# Designing a minibinder against a Pleomorphomonas peptidase

The target was a transglutaminase-like cysteine peptidase from Pleomorphomonas, or possibly one domain of it.

Target sequence: MSASLALIAGLTAAMYTVAPTGWYRLCSDDPAQCRPVTGTMPDLGEVDAVNRLINDRMRPQAEANGADVWKVGGLKGDCEDYALAKRDLLLRYGVGSAYARMAVGMTAAGDSHAVLIVTTTAGLYVLDNLQQRVVPLARSTMQITAIQSPFDPRLWIKDAR

Starting binder sequence: MEVDFSKLSEEERELLEKLRDYFKERAGSIKTPDDYSRVLKAFYEKEGVDYDSVSPEFFEAAAKVWFEEVGGEEIFKAFL

Every structure and binding outcome here came from prediction rather than measurement.

## 1. Position 57

With alanine in place of the binder's Glu57, predicted affinity improved on the starting design, making this variant the current lead. Neither side chain, in helix 3, steadily touched the target, and the binder's Tyr51 even lost a hydrogen bond to target Asp152. Alanine may have steadied the helix, but the contacts did not explain the gain.

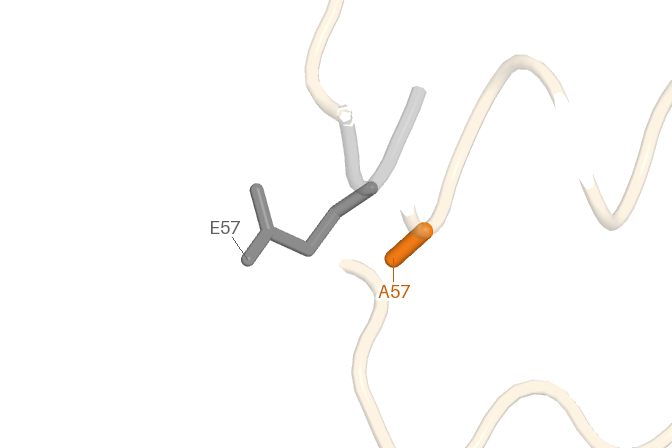
Alanine in place of Glu57, with the old side chain gray, the new one orange and no target residue (blue in other close-ups) near enough to draw. Here and below, any dashes link polar atoms that lie close in one sampled model; the discussion ignores those that don't recur across predictions.

## 2. Positions 34 and 78

Against the current lead, leucines in place of Asp34 and Ala78 sharply lowered predicted affinity. Asp34, in helix 2, had rested against target Thr38, while Ala78, in helix 4, had made no lasting contact. The variant could not be placed reliably on the target, leaving either swap a possible cause.

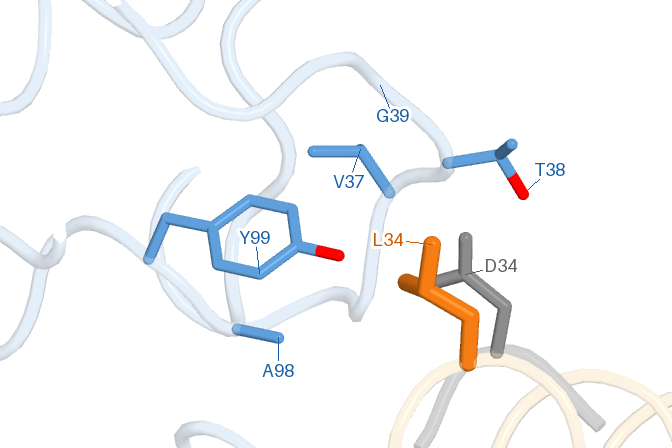
Leucine in place of Asp34, near target Thr38 and Gly39.

## 3. Positions 44, 51 and 68

A mutant with phenylalanines in place of Tyr44 and Tyr51 and leucine in place of Glu68 showed greatly diminished predicted binding. Tyr44 had only grazed target Arg154, and Glu68 target Thr12. The loop residue Tyr51 had lain against target Pro36 and Arg154, hydrogen-bonding to the latter. All three swaps removed polar groups, but no dependable complex emerged to show which mattered.

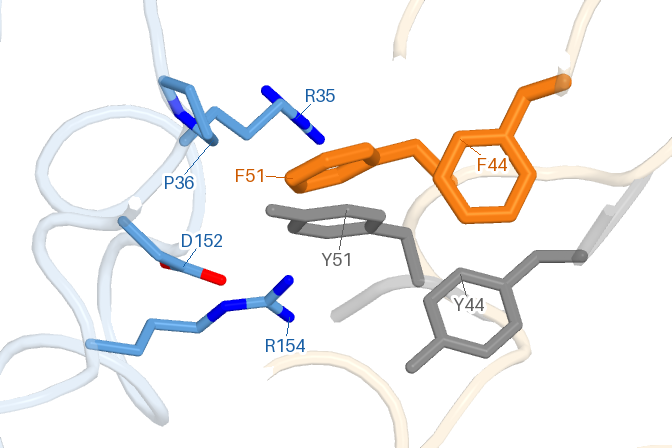
Phenylalanines in place of Tyr51 and Tyr44, with target Pro36, Asp152 and Arg154.

## 4. Positions 34, 51 and 59

The variant with serine in place of Asp34, glutamate in place of Tyr51 and glutamine in place of Phe59 was predicted to be far less able to bind. Its position on the target was uncertain. Phe59, in helix 3, had covered target Arg154 and Leu155. Giving up both aromatic rings for polar side chains plausibly cost packing, though no swap was isolated.

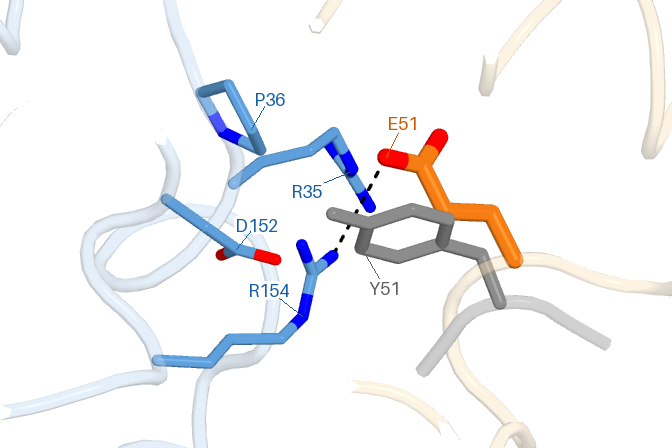
Glutamate in place of Tyr51, near target Arg35, Pro36 and Arg154.

## 5. Positions 67, 73 and 80

Tryptophans in place of Phe67 and Glu73, with isoleucine in place of Leu80, brought a steep decline in predicted affinity. Position 67 left target Phe151 for Thr12 and Tyr16, and position 73 moved from target Ile8 to Leu11. The binder's last residue lost target Leu7 and only brushed Leu124. The bulky tryptophans may have fitted poorly, but the effects could not be separated.

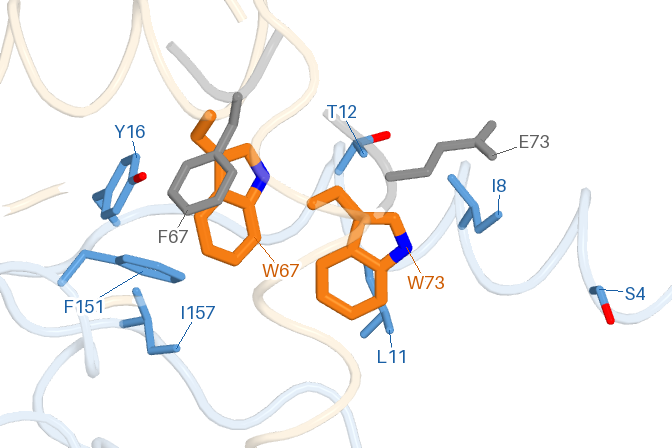
Tryptophans in place of Phe67 and Glu73, with target Ile8, Leu11, Thr12, Tyr16 and Phe151.

## 6. Positions 51, 64 and 76

Relative to the current lead, phenylalanine in place of Tyr51, isoleucine in place of Lys64 and leucine in place of Phe76 raised predicted affinity, and all three were kept. The binder shifted on the target. Phe51 retained target Pro36 and the backbone hydrogen bond to Arg154, so the missing hydroxyl alone seemed an unlikely cause of trial 3's result.

In helix 3, Ile64 left target Tyr16 for Ile8, Ala9 and Ala13, a nonpolar patch that presumably suited it better than it would a lysine. Leu76, in helix 4, stayed on target Phe151 and traded Leu11 for Pro150 and Ile157. The binder's Met1 also gained backbone hydrogen bonds to the target. No single swap could take the credit.

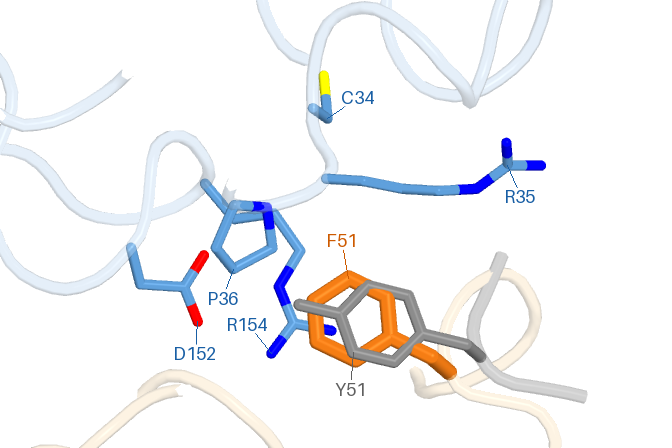
Phenylalanine in place of Tyr51, beside target Arg35, Pro36 and Arg154.

## 7. Positions 59 and 63

A mutant carrying leucine in place of Phe59 and glutamate in place of Ala63 had enhanced predicted binding and became the current lead. Leu59 kept the packing against target Arg154 and Leu155. Glu63, also in helix 3, retained alanine's contacts with target Tyr16 and Leu155, reached Phe151, and hydrogen-bonded to Tyr16 and Ser149. A carboxylate meeting hydroxyl-bearing residues was an attractive explanation, though the swaps came together. The binder shifted again, bringing its Glu60 and Ile64 onto target Tyr16 and breaking Met1's hydrogen bonds.

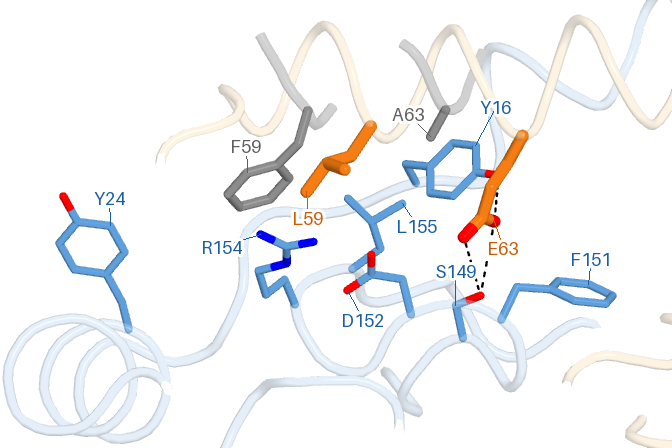
Glutamate in place of Ala63 and leucine in place of Phe59, with target Tyr16, Ser149, Arg154 and Leu155.

## 8. Position 66

Histidine in place of Trp66 was predicted to leave the binder better able to bind, and it joined the current lead. Both rings packed from helix 3 against target Phe151. The binder's Ser37 regained a hydrogen bond to that residue's backbone, suggesting that the smaller ring let helix 2 settle more favorably.

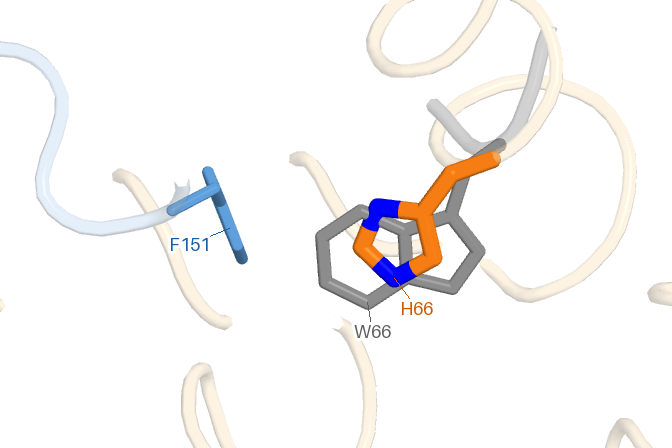
Histidine in place of Trp66, beside target Phe151.

## 9. Positions 38 and 60

With glutamate in place of Arg38 and alanine in place of Glu60, predicted affinity hardly departed from the current lead, which was retained. Glu38, in helix 2, hydrogen-bonded to target Thr38, where arginine had made no steady contact. Ala60 still touched target Tyr16 and Leu155, and the binder's Met1 bonded to target Thr17 and Val18. Extra hydrogen bonds thus brought no net gain.

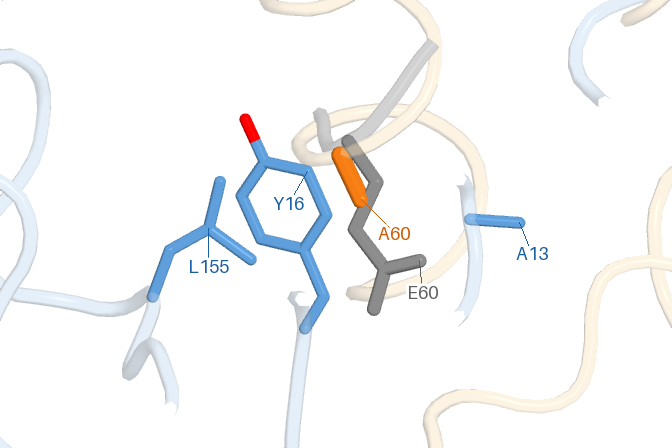
Alanine in place of Glu60, near target Tyr16 and Leu155.

## 10. Position 63

Compared with the current lead, phenylalanine in place of Glu63 lowered predicted affinity and was dropped. The ring packed against target Phe151 and Leu155 but could not replace the hydrogen bonds to Tyr16 and Ser149. The binder's Ile64 also lost target Tyr16, and His66 lost Phe151. This lone swap suggested that polar reach mattered more here than hydrophobic bulk.

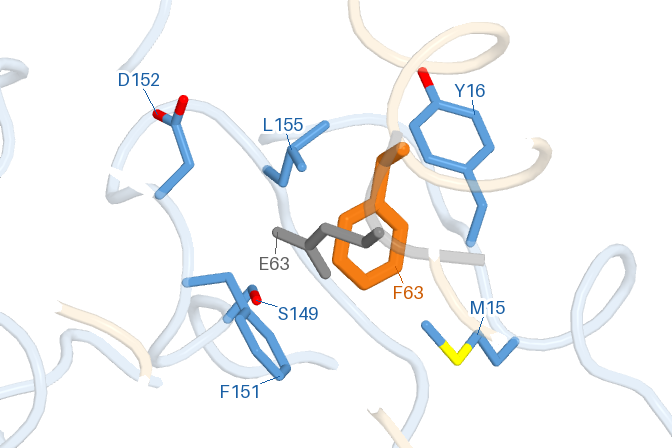
Phenylalanine in place of Glu63, among target Tyr16, Ser149, Phe151 and Leu155.

## 11. Positions 7 and 51

In the mutant with glutamine in place of Lys7 and tyrosine in place of Phe51, predicted binding was essentially preserved, and the current lead stood. Position 7, in a loop, stayed clear of the target. Tyr51 kept phenylalanine's contacts and added a hydrogen bond to target Arg154, with no evident benefit.

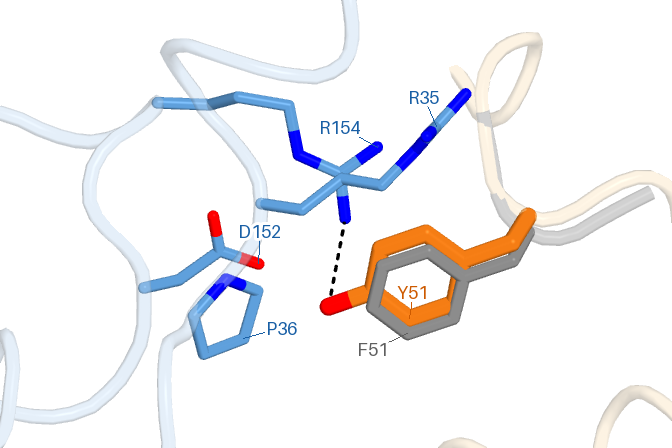
Tyrosine in place of Phe51, beside target Pro36 and Arg154.

## 12. Positions 7, 37 and 51

The variant with glutamine in place of Lys7, alanine in place of Ser37 and tyrosine in place of Phe51 was expected to bind about as well as the current lead, and was not adopted. Ala37 lost serine's hydrogen bond to target Phe151 and only skimmed Pro36 and Thr38. Tyr51 gained hydrogen bonds to target Asp152 and the Cys34 backbone. Either the serine's bond was dispensable or these gains offset its loss.

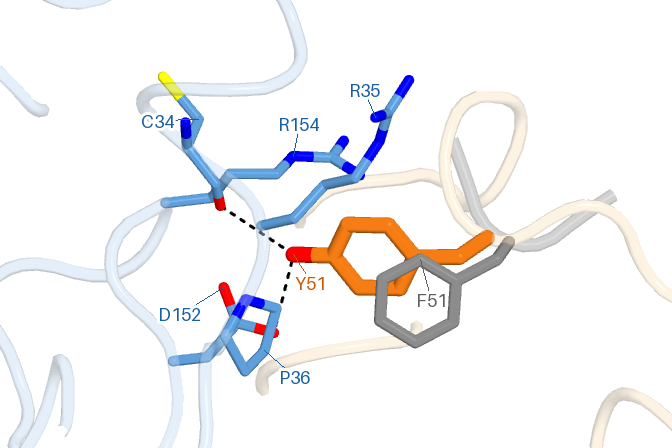
Tyrosine in place of Phe51, with target Cys34, Pro36, Asp152 and Arg154.

## 13. Positions 1 and 63

Alanine in place of Met1 and serine in place of Glu63 produced a decline in predicted affinity, so neither was kept. Ala1 gave up methionine's packing against target Leu11. Ser63 still hydrogen-bonded to target Tyr16 but lost Ser149, Phe151 and Leu155, and the binder's Ile64 again left target Tyr16. Serine was probably too short, although the swap at position 1 may have contributed.

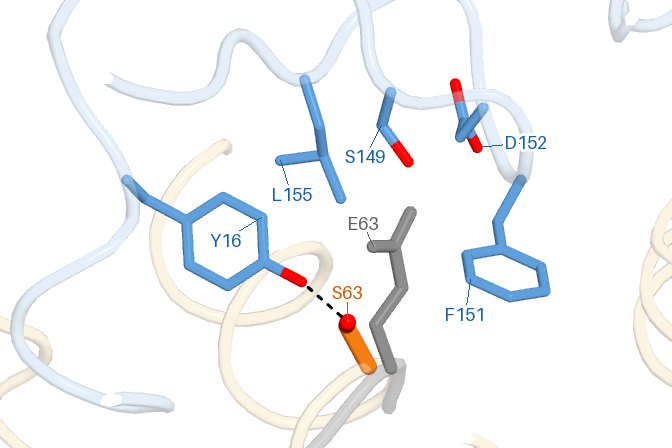
Serine in place of Glu63, near target Tyr16, Ser149 and Leu155.

## 14. Position 7

Glutamine in place of Lys7, on its own, held predicted affinity near that of the current lead and was not carried forward. Neither residue made steady contact with the target, so the charge here appeared unimportant.

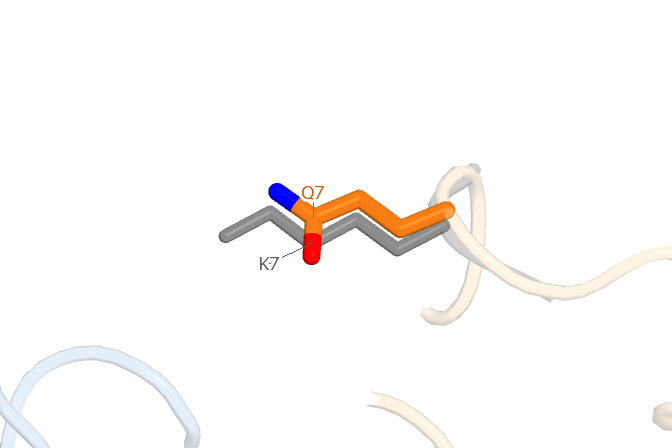
Glutamine in place of Lys7, with no target residue close enough to draw.

## 15. Positions 51 and 67

A mutant with tyrosine in place of Phe51 and methionine in place of Phe67 roughly preserved predicted binding, leaving the current lead unchanged. Tyr51 reproduced phenylalanine's contacts. Met67 stayed against target Met15 but lost Phe151, suggesting that this contact was expendable here.

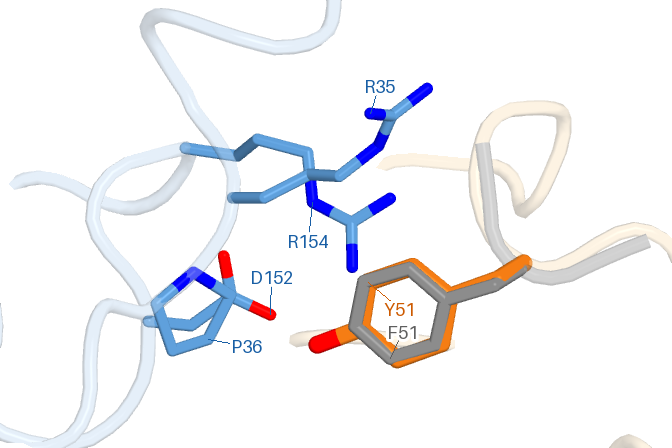
Tyrosine in place of Phe51, near target Arg35, Pro36 and Arg154.

## What the predictions favored

The best design came from trial 8 and carried Phe51, Ala57, Leu59, Glu63, Ile64, His66 and Leu76. Its interface was modelled with confidence, and its predicted binding far exceeded that of the start.

Final sequence: MEVDFSKLSEEERELLEKLRDYFKERAGSIKTPDDYSRVLKAFYEKEGVDFDSVSPAFLEAAEIVHFEEVGGEEILKAFL

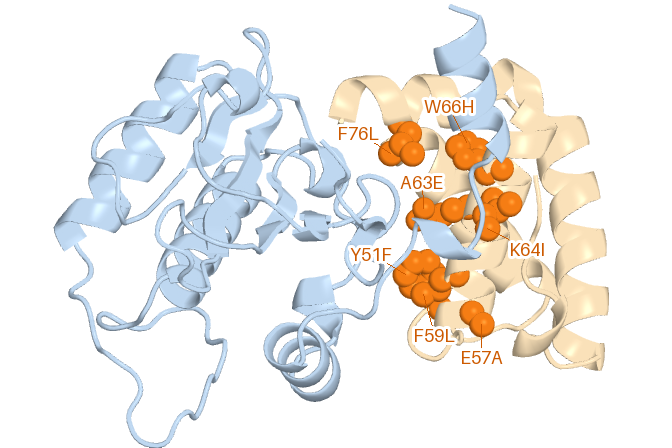
The final complex, with the target pale blue, the binder pale orange and side chains that differ from the start as orange spheres.

The predictions favored a largely nonpolar enclosure of target Phe151, supplied by the binder's Pro33, Tyr36, Phe67, Ile75 and Leu76, with histidine preferred to tryptophan at 66. Binder position 63 did best with glutamate, long and polar enough to bond to both target Tyr16 and Ser149.

Around this center, the favored design had an aromatic ring at 51, with or without a hydroxyl, against target Pro36 and Arg154. Aliphatic residues at 59 and 64 met target Leu155 and Tyr16, respectively. The binder's Asp52 formed a salt bridge with target Arg35, and its Phe79 lay against target Tyr99 and Pro150, though neither position was varied.

The clearest swap to avoid was phenylalanine at 63. Predicted binding also suffered in combinations that shortened 63, replaced Asp34, made 51 and 59 polar, stripped polar groups from 44 and 68, or put tryptophans at 67 and 73.